The starting design is an 87-residue minibinder against a BrnT family toxin from Chromatiaceae. It pairs a short strand with a strand of the target and lays its first helix across the neighbouring sheet and the target's C-terminal helix. All structures and outcomes here come from computational modelling of the complex, not from measurement.

Target sequence: MDFEWDETKRQANWRKHGVDFADAVEVFYDDLSCSMPDPDHHAEQRFLITGTDAFGRVLLVVYAQPDHQTIRLISARPATPAERRHYEQG

Starting design: PISVNVDISKLSGEDLALALHIALAFFRNSHAAVRDGKASEESLKELKAGFMEAAANDEEQNFSPETLKVIDEALQQILEHQIRKLQ

In the binder's strand, Ile2 and Val4 make backbone hydrogen bonds along target Ser33 to Ser35. From the first helix, binder Leu20 reaches into the target's sheet, while binder His21 hydrogen-bonds to target Thr50. Farther along, the binder's loop residues Asp58 and Glu60 form salt bridges with target Arg85. Each variant is compared with its parent, the best design up to that point.

## Variant 1: I2T

What happens when Ile2, in the binder's strand, becomes threonine?

Prediction: I2T is expected to be a far weaker binder. Ile2 rests against target Cys34 while its backbone pairs with target Ser33 and Ser35. The variant cannot be placed reliably on the target, so its contacts are unknown, but a hydroxyl probably suits this nonpolar contact poorly. Ile2 stays.

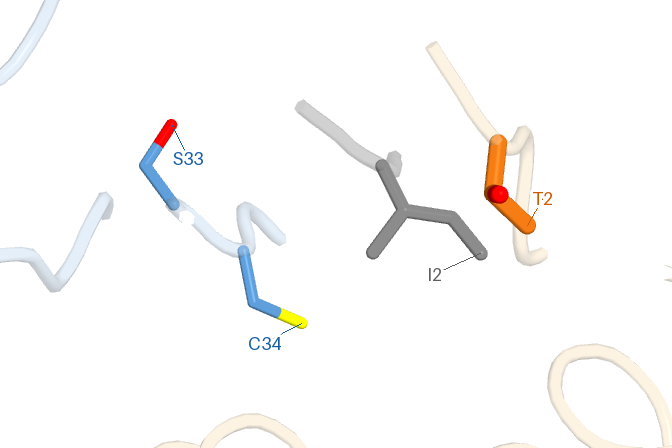
I2T laid onto the parent's pose, with the old side chain gray, the new one orange, and target Ser33 and Cys34 blue. In every panel, a dashed line is a polar contact in that particular model; the description keeps to bonds found in a majority of the models.

## Variant 2: S3T

How does threonine fare one position along, in place of binder Ser3?

Prediction: S3T comes out about level with the parent. Both residues hydrogen-bond to target Ser35, and the added methyl group appears to contribute little. Ser3 is kept.

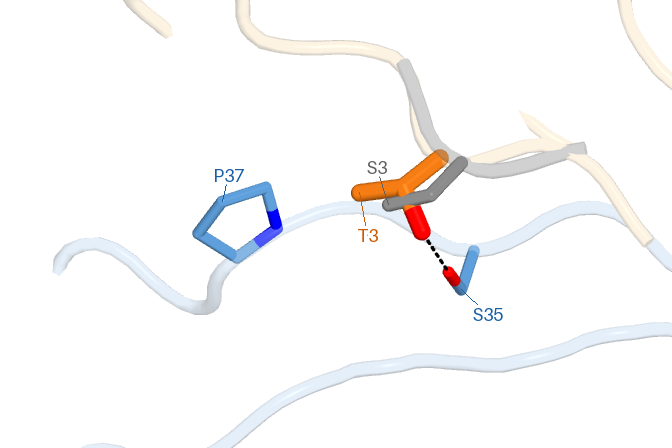
S3T beside target Ser35 and Pro37.

## Variant 3: A54F

What does phenylalanine do at Ala54, in the binder's second helix?

Prediction: The calculation disfavors A54F. Alanine only grazes target Gln89, whereas the ring lies against both Gln89 and His86 of the target. Binder Gln61 loses its own contact with that histidine, which suggests that the ring crowds an occupied space. The substitution is dropped.

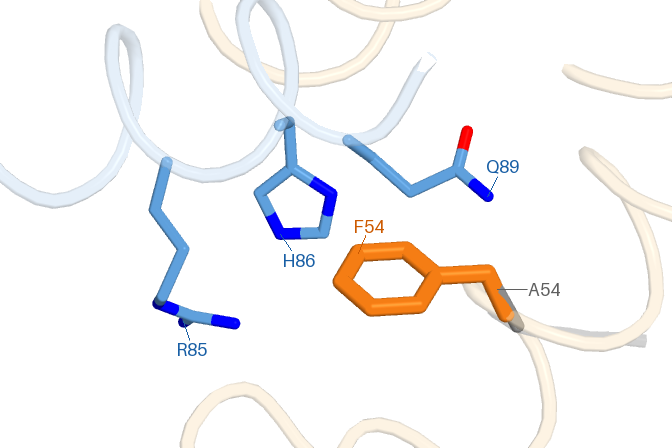
A54F with target Arg85, His86 and Gln89.

## Variant 4: D58N

What follows when the binder's loop residue Asp58 becomes a neutral amide?

Prediction: D58N is neither favored nor disfavored. Aspartate forms a salt bridge with target Arg85 and a hydrogen bond to target His86. Asparagine merely brushes that histidine, and binder Gln61 loses contact with it. These polar interactions may be worth little because water competes for them. The parent stands.

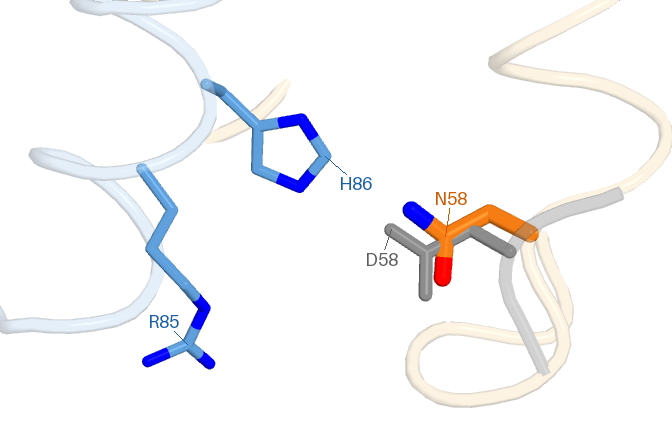
D58N near target Arg85 and His86.

## Variant 5: L20K

How does the design respond to lysine at Leu20, in its first helix?

Prediction: L20K is heavily disfavored by the calculation. Leucine nestles against two target strands, touching Cys34, Ser35 and Met36 on one and Leu48, Ile49 and Thr50 on the other. With lysine, no dependable bound arrangement emerges, most likely because burying a charge on this largely nonpolar patch is costly. Leu20 remains.

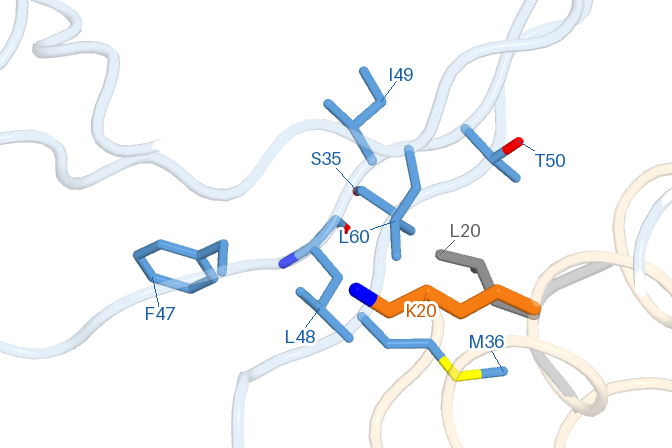
L20K laid onto the parent's pose, among target residues including Met36, Leu48, Ile49 and Thr50.

## Variant 6: D58P

What if binder Asp58 becomes proline?

Prediction: D58P is expected to bind about as well as the parent. Proline makes no lasting target contact, giving up aspartate's links to target Arg85 and His86, and binder Glu60 loses its salt bridge too. Both bridges to the arginine therefore seem dispensable. The parent is unchanged.

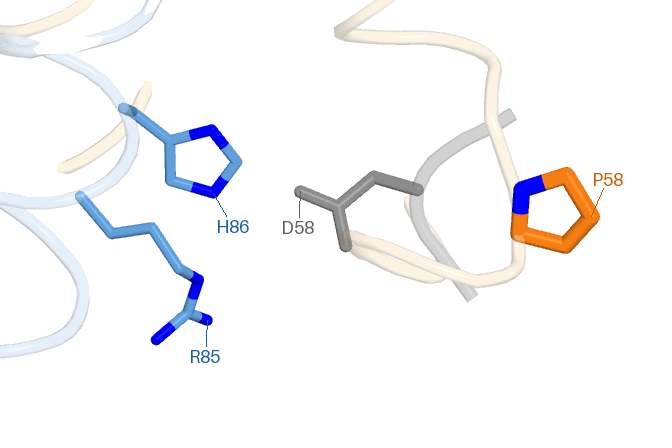
D58P alongside target Arg85 and His86.

## Variant 7: I8V

What comes of shortening Ile8, in the loop after the binder's strand, to valine?

Prediction: I8V is expected to be a much stronger binder. Isoleucine lies along target Pro37, Asp38 and Pro39, while valine keeps only the last of these contacts. The smaller side chain may let the two loops settle together more comfortably, though the contacts alone do not explain so large a gain. This variant becomes the parent.

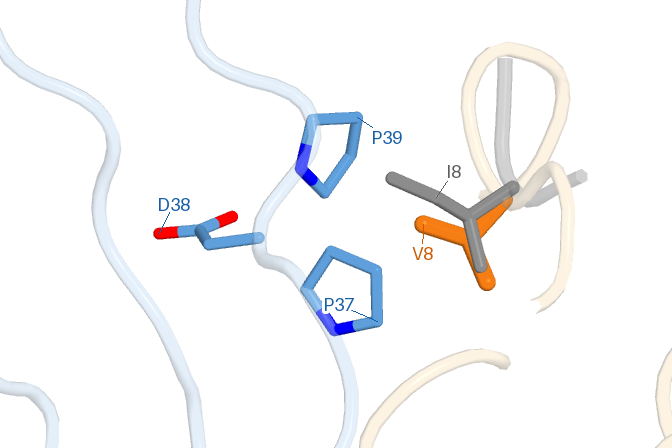
I8V against target Pro37, Asp38 and Pro39.

## Variant 8: N5A

How does alanine compare with Asn5 in the same binder loop?

Prediction: The calculation has no real preference between N5A and the parent. Asparagine's glancing contact with target Pro37 disappears, and binder Val8 now reaches that proline. The amide seems to add little, and the substitution is not carried forward.

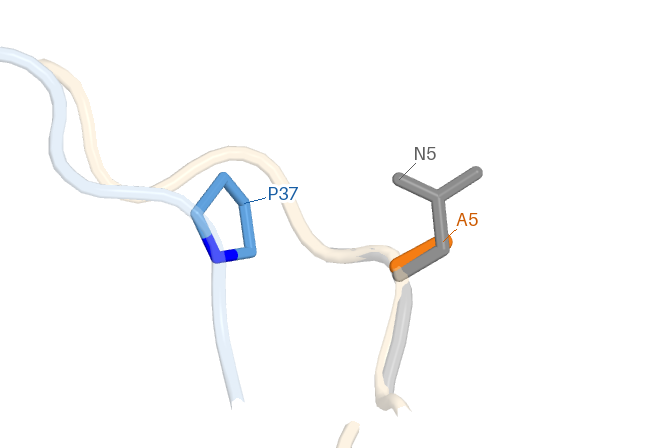
N5A next to target Pro37.

## Variant 9: P1Q

What is the effect of glutamine in place of the binder's N-terminal proline?

Prediction: P1Q leaves expected binding about the same. Proline leans on target Asp31. Glutamine touches target Asp30 and Asp31, hydrogen-bonds to the backbone of target Phe28 and Asp30, and pairs its own backbone with target Asp31. At an exposed chain end, such bonds may simply replace bonds to water. Pro1 stays.

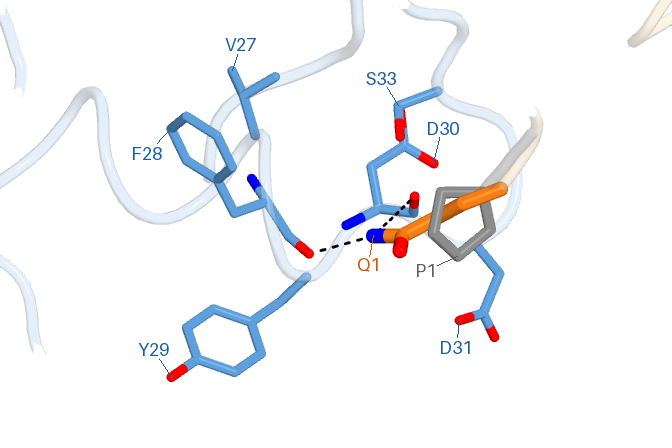
P1Q with target residues including Phe28, Asp30 and Asp31.

## Variant 10: V4L

What happens when leucine replaces Val4 in the binder's strand?

Prediction: V4L is favored by the calculation. Both residues pair their backbone with target Ser35 and touch target Met36, so the visible changes lie elsewhere. Binder Leu16 gains contact with target Met36 and binder Phe27 with target Cys34, while binder His21 and Leu24 lose packing against target Thr50 and Ser33, respectively. The helix may be seated a little differently, but no single contact accounts for the gain. V4L joins I8V in the parent.

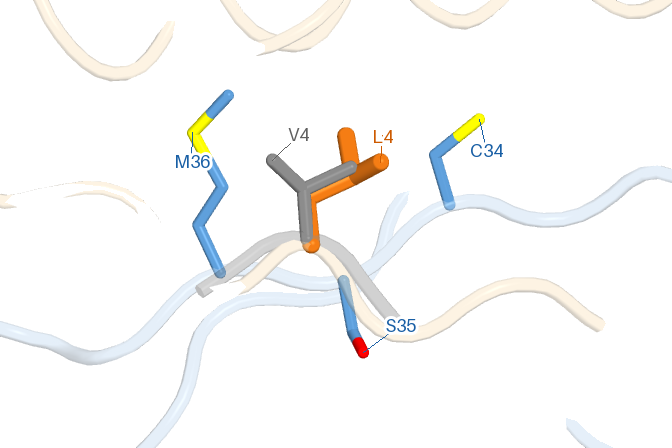
V4L beside target Cys34, Ser35 and Met36.

## Variant 11: L24A

How does alanine fare at Leu24, in the binder's first helix?

Prediction: With L24A, the design is expected to be a stronger binder. Leucine touches target Cys34, Thr50, Gly51 and Tyr87, of which alanine keeps Cys34 and Tyr87. Binder Ala17 now meets target Glu83, and binder His21 settles against target Thr50 and Tyr87, although binder Arg28 no longer rests on that tyrosine. Removing bulk plausibly lets this stretch of helix sit closer. L24A is carried forward.

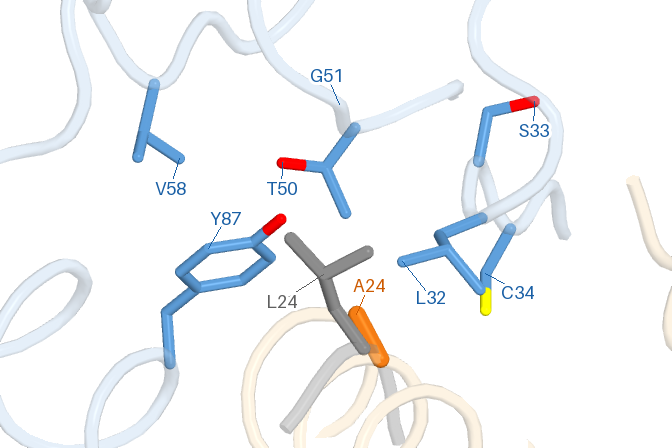
L24A among target residues including Cys34, Thr50, Gly51 and Tyr87.

## Variant 12: A23G

What if the neighbouring binder residue, Ala23, becomes glycine?

Prediction: A23G is on a par with the parent. Alanine skims target Cys34 and Met36, and glycine skims only the cysteine, so the methyl group appears marginal to the interface. Ala23 is retained.

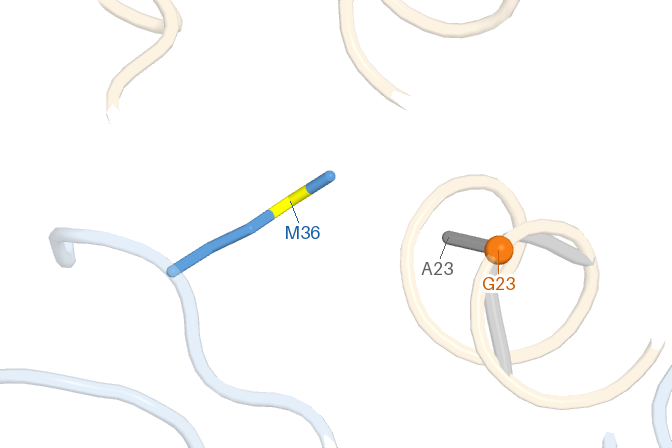
A23G near target Met36.

## Variant 13: I2V

How does valine compare with Ile2 in the binder's strand?

Prediction: I2V is expected to be a comparable binder. Valine preserves the backbone bonds to target Ser33 and Ser35 and the contact with target Cys34. Since valine and threonine are nearly the same shape, this points to polarity as the trouble with I2T, although the two were tried in different parents. Ile2 stays.

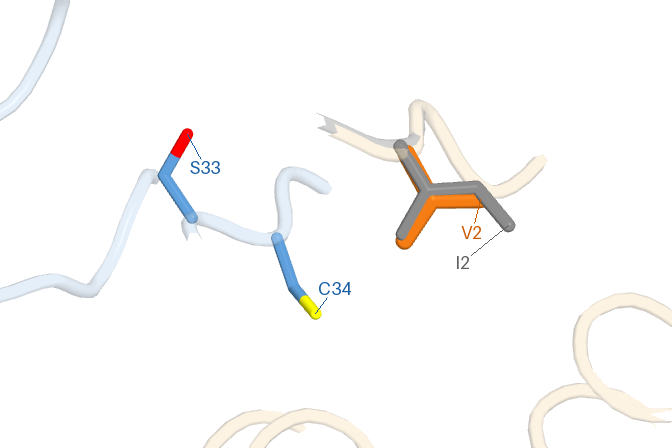
I2V with target Ser33 and Cys34.

## Variant 14: L4A

What results from alanine at binder Leu4?

Prediction: The calculation treats L4A much like the parent. The backbone bond to target Ser35 and the contact with target Met36 persist, while binder Ala24 and Phe27 lose touch with target Cys34. Size alone is thus an unlikely explanation for leucine's advantage over valine, though the parent now also carries L24A. Leu4 is kept.

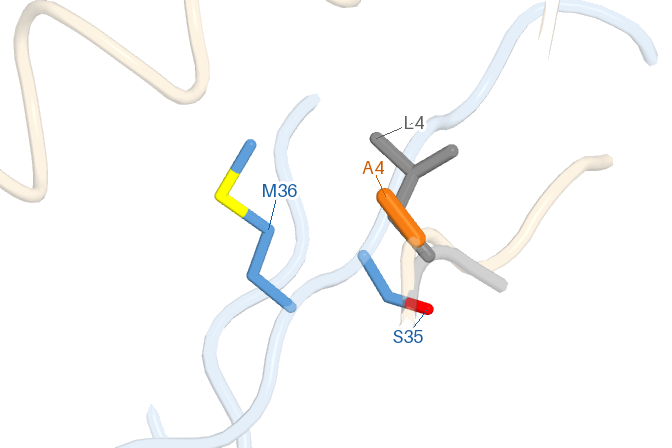
L4A beside target Ser35 and Met36.

## Variant 15: H31Y

What does tyrosine do at His31, late in the binder's first helix?

Prediction: H31Y makes little difference to predicted binding. Either ring lies against target Leu32, and tyrosine's extra size and hydroxyl find no new partner. The parent stands.

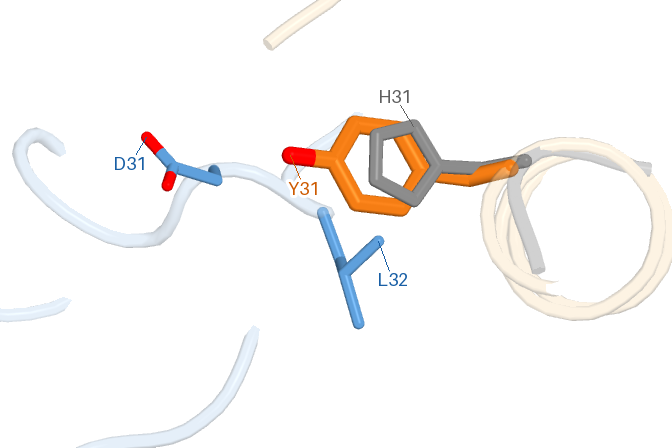
H31Y next to target Asp31 and Leu32.

## Variant 16: H21A

How does the design respond when its helix residue His21 becomes alanine?

Prediction: H21A is expected to be neither a stronger nor a weaker binder. Histidine hydrogen-bonds to target Thr50 and touches target Thr50, Leu60, Glu83 and Tyr87, while alanine keeps only the last two. Perhaps the cost of burying a polar ring offsets what its contacts earn. His21 remains in the binder.

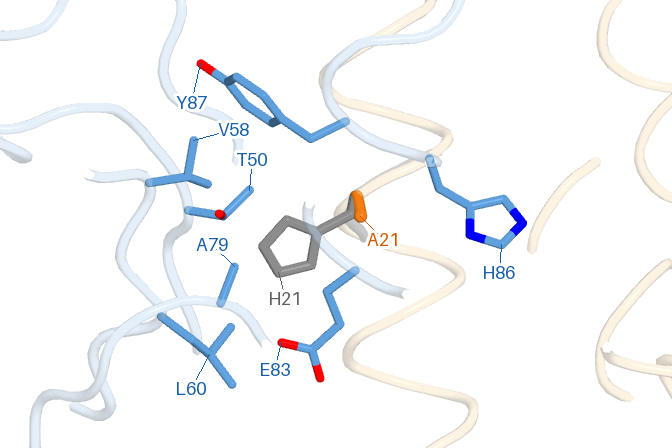
H21A among target residues including Thr50, Leu60, Glu83 and Tyr87.

## Variant 17: A17G

What happens with glycine at binder Ala17, one helical turn earlier?

Prediction: For A17G, the calculation shows no clear change. Alanine sits against target Glu83, whereas glycine only brushes target Leu60 and Glu83. Binder His21 picks up a contact with target Ala79, which may compensate. The substitution is not adopted.

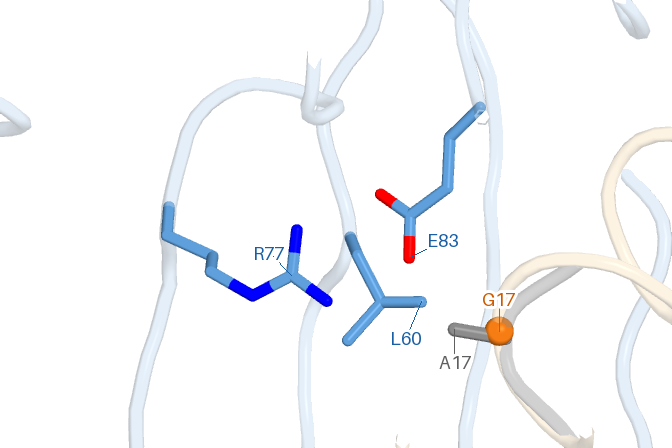
A17G with target Leu60, Arg77 and Glu83.

## What this target wants

The best design overall carries V4L+I8V+L24A. Its interface is modelled with confidence, and it is expected to be a far stronger binder than the start.

Final design: PISLNVDVSKLSGEDLALALHIAAAFFRNSHAAVRDGKASEESLKELKAGFMEAAANDEEQNFSPETLKVIDEALQQILEHQIRKLQ

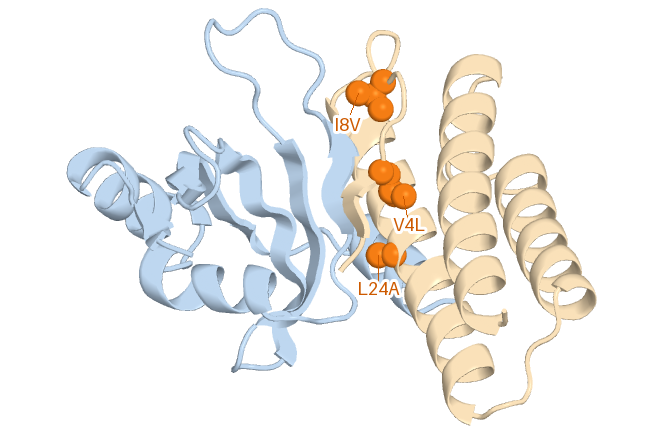
The whole final complex, with the target pale blue, the binder pale orange and the side chains changed by V4L+I8V+L24A as orange spheres.

The predictions favor a binder that pairs its strand with target Ser33 to Ser35 and covers the adjacent sheet with nonpolar side chains. Binder positions 2 and 20 most clearly carry the interface: isoleucine or valine suits the first, against target Cys34, and leucine suits the second, over target Met36 and Leu48 to Thr50. Threonine at 2 and lysine at 20 are the main substitutions to avoid.

Around this core, fit seems to count for more than bulk. The calculation prefers valine to isoleucine at binder position 8, beside target Pro39, and alanine to leucine at binder position 24, between target Cys34 and Tyr87. It disfavors phenylalanine at binder position 54. At binder position 4, leucine is favored over valine, although alanine does about as well once L24A is present.

Polar side-chain contacts appear to matter less. Adding hydrogen bonds at binder position 1, removing the one from binder His21, or giving up the salt bridges to target Arg85 each leaves predicted binding about where it was.